Changing a nanobody against a Propionibacterial-sounding target: Propionivibrio lysozyme

The target is a lysozyme from Propionivibrio, possibly a single domain of it: MLLARDLEPLEIYLSAVFPDLTQNEFDALASFCFNVGLRAFETSTMFRMLKAGDKTGAANEFGRWIHGGGKELPGLVRRRADERDLFLGR

The starting binder is a nanobody of 116 residues: QVQLQESGGGLVQAGGSLRLSCVASGRTSSHNLMVWFRQAPGKERKFVAAIYRDFTNYAESVKGRFTISRDNAKNTVHLQMNSLKPEDTAVYYCHSFDLEDFEYYWGKGTQVTVSS

Predicted structure:
Amino acid sequence: MLLARDLEPLEIYLSAVFPDLTQNEFDALASFCFNVGLRAFETSTMFRMLKAGDKTGAANEFGRWIHGGGKELPGLVRRRADERDLFLGR
Amino acid sequence: QVQLQESGGGLVQAGGSLRLSCVASGRTSSHNLMVWFRQAPGKERKFVAAIYRDFTNYAESVKGRFTISRDNAKNTVHLQMNSLKPEDTAVYYCHSFDLEDFEYYWGKGTQVTVSS
Repeated sequence: MLLARDLEPLEIYLSAVFPDLTQNEFDALASFCFNVGLRAFETSTMFRMLKAGDKTGAANEFGRWIHGGGKELPGLVRRRADERDLFLGR
Repeated sequence: QVQLQESGGGLVQAGGSLRLSCVASGRTSSHNLMVWFRQAPGKERKFVAAIYRDFTNYAESVKGRFTISRDNAKNTVHLQMNSLKPEDTAVYYCHSFDLEDFEYYWGKGTQVTVSS
């Protein structure tokens, strides 16, 4: 519940920008935004695809966000796969 | 730090209108989500409306009756409340959430009372 309280404003933001998200899509995007930051999210190909209604394309973009310090990080690879699965309802 | 000051509350008859204002001072940015919440006596605080840049969202119970707007030059957010009902009676809180660093700020609230 502490994490859910911290995410409520972010979910409010996401519903204002993307009015037709399911709960799973909200949860996945909130996790992503919390990790990568809103500035990175708003300038991403994922954001552009979501604005265009291309949820399948947006889901495929999660896997691109796996680097830290110029290296692929296994923890991010797993996190992005989990976020993509959540987004897709799997 | 951000400081928030609400104004515009009061007593109004059902069917009437009020316009709430929230002035933000201190460190502000374009990444702040501005939200109105309300809390009726003995109830939990509930979402009313939000604005981020040009994007808005409303609780179902207020859609079509309330309009949120922003005046960035004055760091002010407004809530135009039309067709007020007794169930709109609550303390209305202005809330700022910085989406980059996840800092929260709350105003002290303004009382809205709608008589039947």

The site lies on the target's helices and includes Pro9, Leu10, Ile12, Tyr13, Ser15, Ala16, Val17, Cys33, Phe34, Leu38, Arg39, Glu42 and Lys51. Numbering runs sequentially along each chain, with no antibody scheme. All structures and outcomes here are computed, not measured. Each mutant changes the best nanobody so far, called the incumbent. The first incumbent is the starting design, which the model cannot place reliably on the target.

1. Problem: What do F97P and L99I do in CDR3? Solution: The mutant comes out behind in the prediction. Neither design has a dependable pose, so contacts cannot explain the difference.

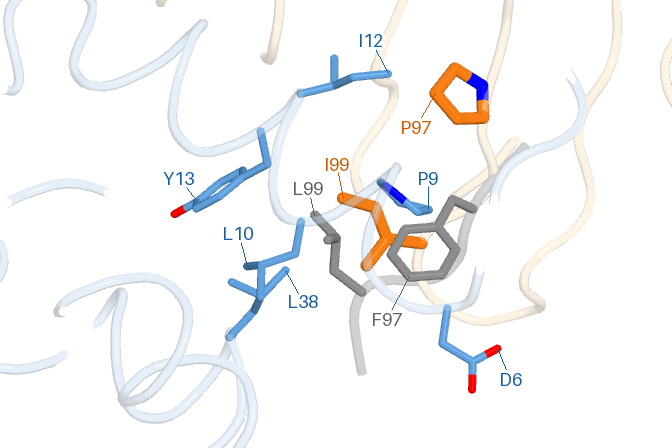
F97P and L99I near target Pro9, Tyr13 and Leu38, with old side chains gray, new ones orange and target residues blue. Each close-up shows one of several predicted models, with close polar atoms joined by dashes; the text goes by what most predictions agree on, which may be fewer bonds.

2. Problem: What about N57K in CDR2 with F102W in CDR3? Solution: The pair is predicted to strengthen binding and is carried forward. A defined pose emerges: Lys57 hydrogen-bonds to target Ser15 and lies against Ser15 and Ala16, while Trp102 covers target Leu10 and Phe34. A long polar chain and a broad ring plausibly suit these surfaces, though neither can be credited alone.

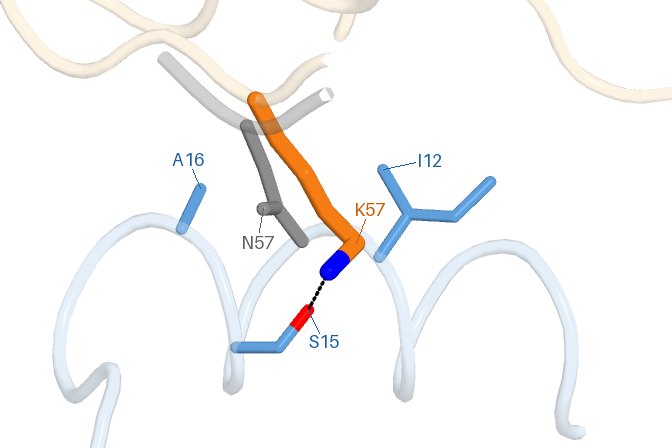
N57K beside target Ile12, Ser15 and Ala16.

3. Problem: How does H31Q in CDR1 fare with F55I in CDR2? Solution: Predicted binding weakens, and the pose becomes uncertain. His31 only grazes target Glu42, whereas Phe55 rests on target Ala16 and Val17, so losing the ring is the likelier cause.

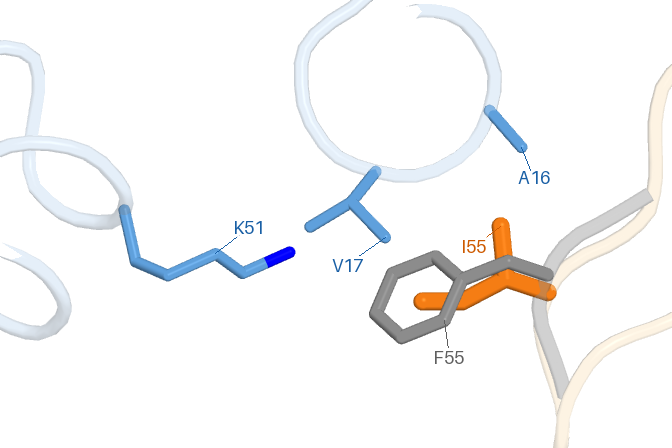
F55I beside target Ala16, Val17 and Lys51.

4. Problem: What does H31R do alone? Solution: The prediction is about level, and the incumbent stays. Arg31 turns histidine's glancing contact with target Glu42 into a salt bridge, but also approaches the positive target Arg39. Attraction and repulsion may cancel.

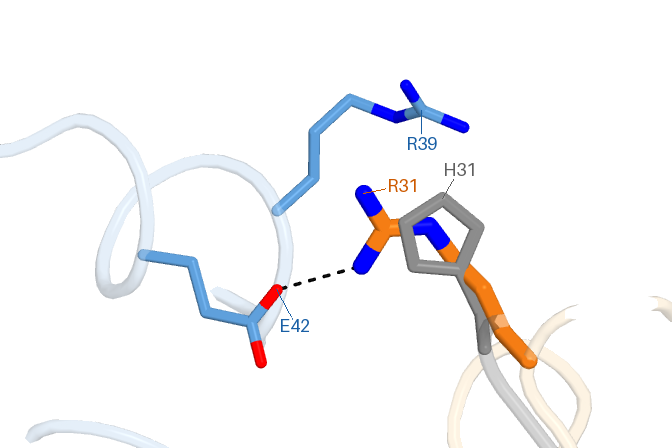
H31R with target Arg39 and Glu42.

5. Problem: What follows from L33W in CDR1 and Y104R in CDR3? Solution: The mutant falls far behind in the prediction, with no reliable pose. In the incumbent, Leu33 touches target Pro9 and Ile12, and Tyr104 also meets Pro9. Tryptophan may crowd this patch, though arginine could contribute.

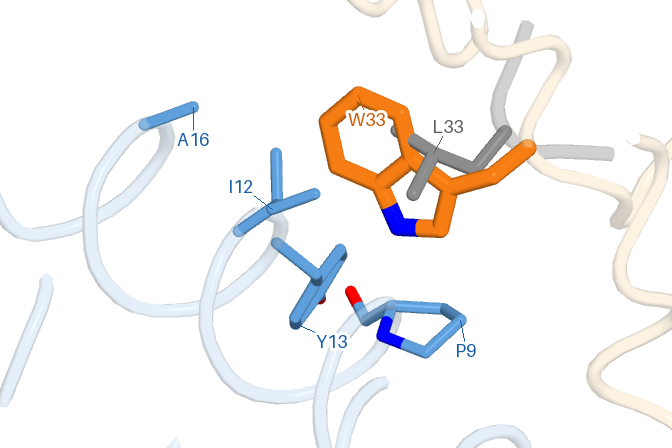
L33W among target Pro9, Ile12, Tyr13 and Ala16.

6. Problem: How do H31E and the CDR2 change R53D fare? Solution: They are predicted to weaken binding, and the pose is no longer secure. His31 and Arg53 both lie by target Glu42, with Arg53 forming a salt bridge. Acids in their place would probably repel that glutamate.

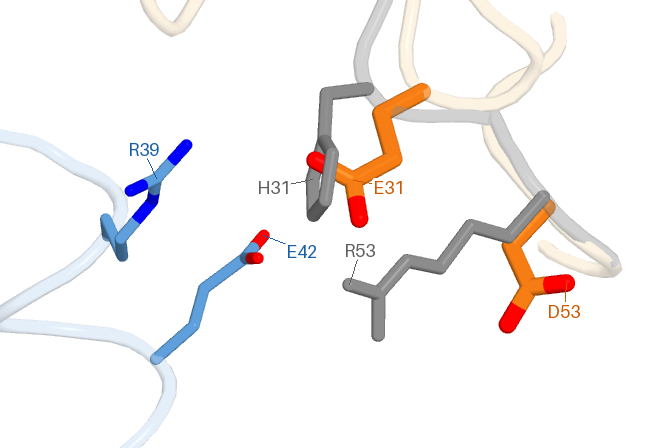
H31E and R53D near target Arg39 and Glu42.

7. Problem: What about L33F with Y104D? Solution: Predicted binding drops sharply. The model cannot settle on a pose once Leu33 and Tyr104, both neighbours of target Pro9, are replaced. A ring may again fit poorly at 33, but the two changes are not separated.

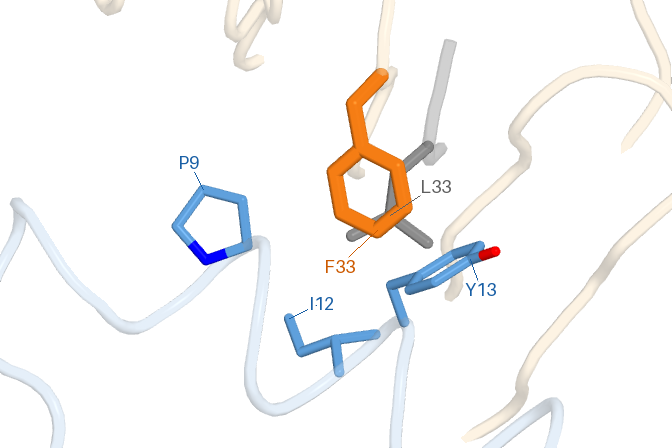
L33F beside target Pro9, Ile12 and Tyr13.

8. Problem: What happens with R53Q and F97Y? Solution: The prediction hardly moves, so neither change is kept. Gln53 gives up the salt bridge to target Glu42, while Tyr97 meets target Pro9 as phenylalanine does. The bridge seems dispensable here, unless tyrosine compensates.

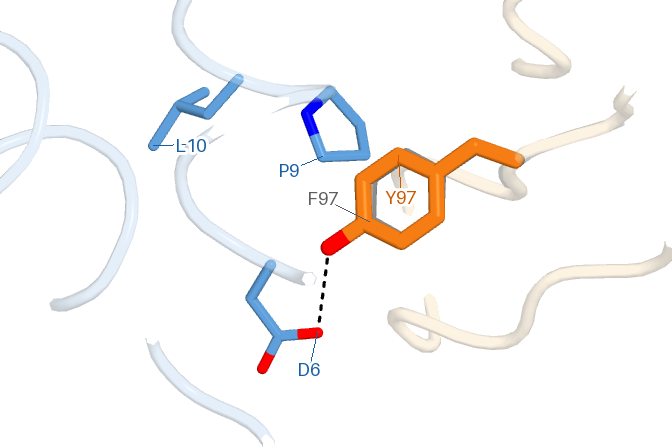
F97Y near target Asp6, Pro9 and Leu10.

9. Problem: How does L33I with K57M compare? Solution: It comes out behind in the prediction and lacks a trustworthy pose. Methionine cannot reproduce Lys57's side-chain hydrogen bonding at target Ser15, and isoleucine branches differently from the leucine against target Pro9 and Ile12. Either could matter.

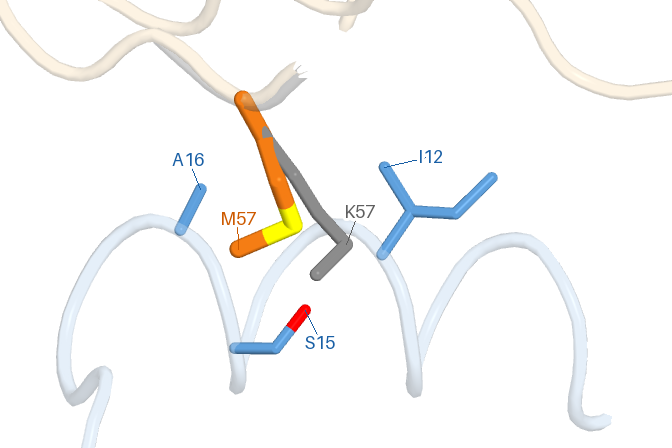
K57M, laid onto the incumbent's pose, beside target Ile12, Ser15 and Ala16.

10. Problem: What do L99V and Y104E do in CDR3? Solution: This mutant comes out ahead in the prediction and becomes the incumbent. Val99 retains leucine's contacts with target Tyr13 and Leu38, and Glu104 still touches target Pro9. Elsewhere, binder Tyr52, Phe97 and Glu100 gain packing against target Val17, Leu38 and Arg39, respectively. The smaller side chains may let the loops settle closer.

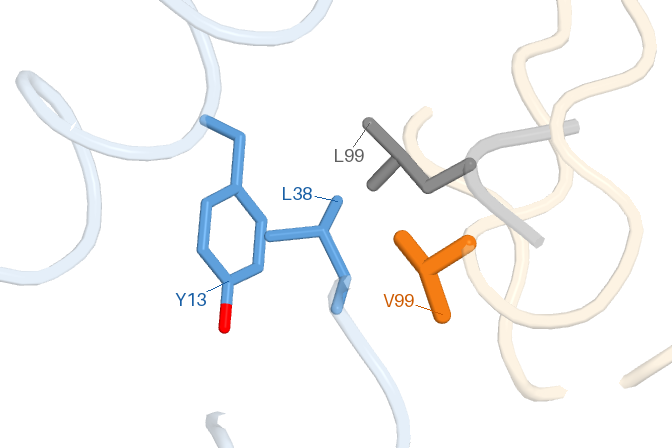
L99V with target Tyr13 and Leu38.

11. Problem: What is the effect of L33S with F55L? Solution: Binding is predicted to be much weaker, and the pose is lost. Leu33 now contacts target Pro9, Ile12 and Tyr13, while Phe55 spans target Ala16, Val17 and Lys51. Shrinking both probably removes too much nonpolar surface.

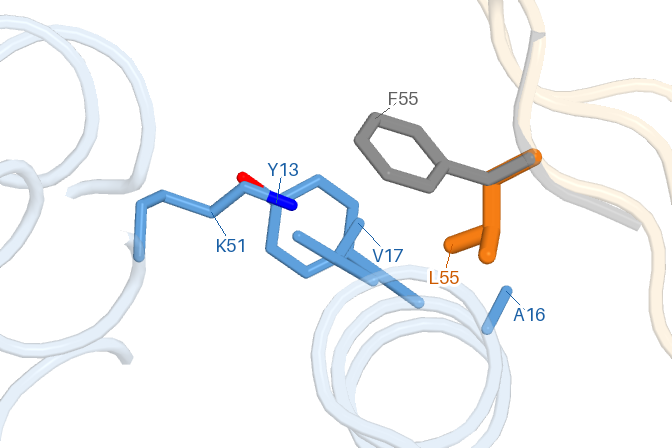
F55L, laid onto the incumbent's pose, near target Tyr13, Ala16, Val17 and Lys51.

12. Problem: How does H31R fare alongside E100D in CDR3? Solution: Predicted binding strengthens, and both changes are kept. Where His31 has no lasting contact, Arg31 bridges to target Glu42, again close to target Arg39. Asp100 keeps glutamate's salt bridge to Arg39 without its packing, and binder Tyr52 leaves target Val17. The shorter acid may offset the repulsion between arginines, but the incumbent has also changed since H31R was tried alone.

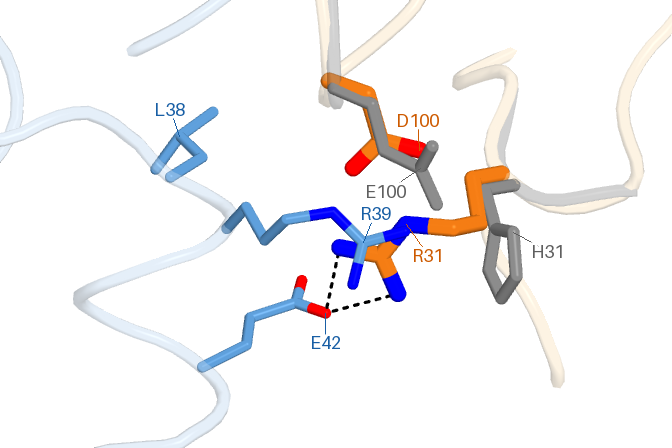
H31R and E100D with target Leu38, Arg39 and Glu42.

13. Problem: What about F97Y with D100W? Solution: The mutant trails in the prediction. Trp100 lies against target Arg39 and hydrogen-bonds to target Glu42, but the salt bridges from binder positions 100 and 31 disappear. Tyr97 keeps target Pro9 and loses Leu38; binder Glu104 leaves Pro9, and Tyr52 regains target Val17. The new contacts apparently fail to repay these losses.

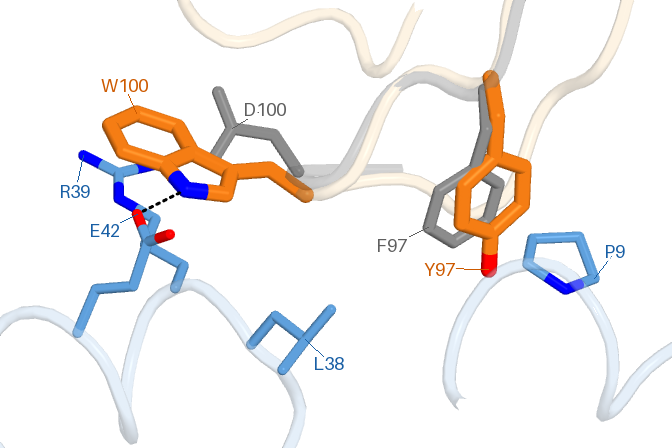
F97Y and D100W with target Pro9, Leu38, Arg39 and Glu42.

14. Problem: What does F97W do alone? Solution: It is predicted to strengthen binding and joins the incumbent. Trp97 keeps phenylalanine's contacts with target Pro9 and Leu38 and extends to Leu10 and Tyr13. Binder Arg31 also gains packing against target Arg39. The larger ring probably fills the hydrophobic patch more completely.

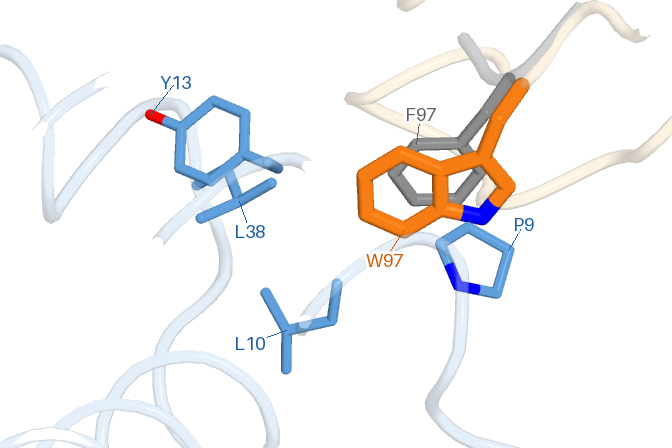
F97W among target Pro9, Leu10, Tyr13 and Leu38.

15. Problem: How does T56I in CDR2 fare with W97F? Solution: The pair comes out behind in the prediction. Phe97 loses target Leu10 and Tyr13, Arg31 stops packing against target Arg39, and Ile56 lacks threonine's faint contact with target Ala16. Binder Arg45 gains a salt bridge to target Glu8, evidently not enough. Given the previous mutant, the smaller ring is the likely cause.

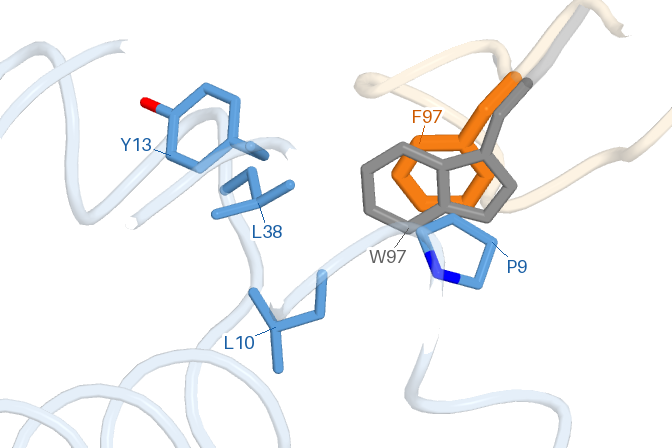
W97F among target Pro9, Leu10, Tyr13 and Leu38.

16. Problem: What does F55Y change? Solution: Predicted binding is essentially unchanged, and Phe55 stays. Tyrosine covers the same target residues, Ala16, Val17 and Lys51, suggesting that the ring does the work and the hydroxyl adds little.

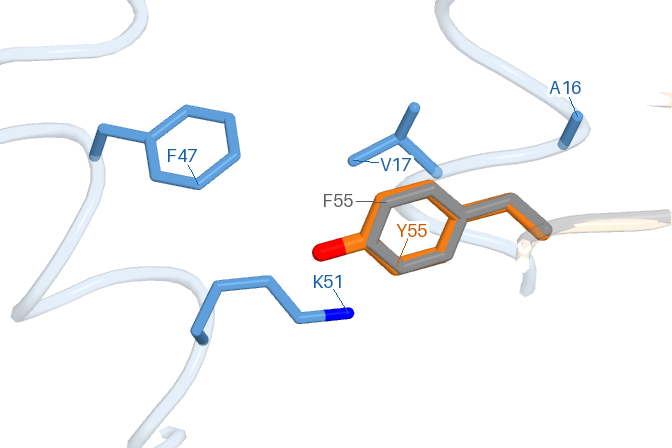
F55Y with target Ala16, Val17, Phe47 and Lys51.

17. Problem: What happens with R31Y and D100G? Solution: The mutant finishes far behind in the prediction. Both salt bridges vanish: Tyr31 only brushes target Arg39 and Glu42, and Gly100 scarcely reaches Arg39. Binder Glu104 also leaves target Pro9. The lost charge pairing is a plausible cause, and glycine may loosen the loop.

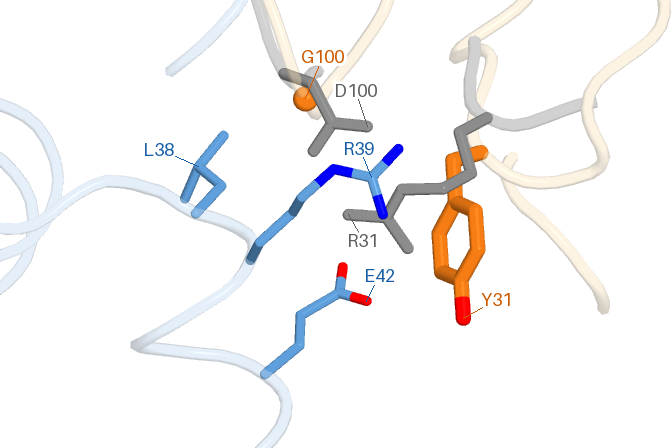
R31Y and D100G near target Leu38, Arg39 and Glu42.

The best design is mutant 14, carrying H31R, N57K, F97W, L99V, E100D, F102W and Y104E. It has a confidently modelled interface and comes out far ahead of the start in the prediction.

Its sequence is: QVQLQESGGGLVQAGGSLRLSCVASGRTSSRNLMVWFRQAPGKERKFVAAIYRDFTKYAESVKGRFTISRDNAKNTVHLQMNSLKPEDTAVYYCHSWDVDDWEEYWGKGTQVTVSS

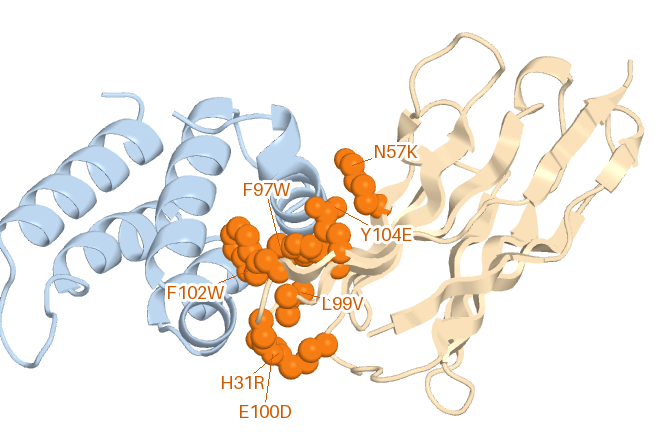
The final complex, with the target pale blue, the binder pale orange and side chains that differ from the start as orange spheres.

What does this target want? The predictions favor nonpolar cover over its Pro9, Leu10, Ile12, Tyr13, Phe34 and Leu38. The binder supplies broad rings at Trp97 and Trp102 and aliphatic chains at Leu33 and Val99, with Val35 and framework Phe47 against target Ile12 and Glu104 beside target Pro9. Trp97 has the clearest evidence, since it was tested alone. Along target Ser15 to Val17, the predictions favor lysine at binder position 57 and phenylalanine or tyrosine at 55.

At the charged edge, they favor opposite charges: binder Asp100 for target Arg39, and binder Arg31 for target Glu42, which also receives a hydrogen bond from Tyr52 and a salt bridge from Arg53. They argue against placing acids at 31 and 53, removing the acid at 100, dropping the ring at 55 or replacing Leu33, although each of these warnings rests on mutants with paired changes.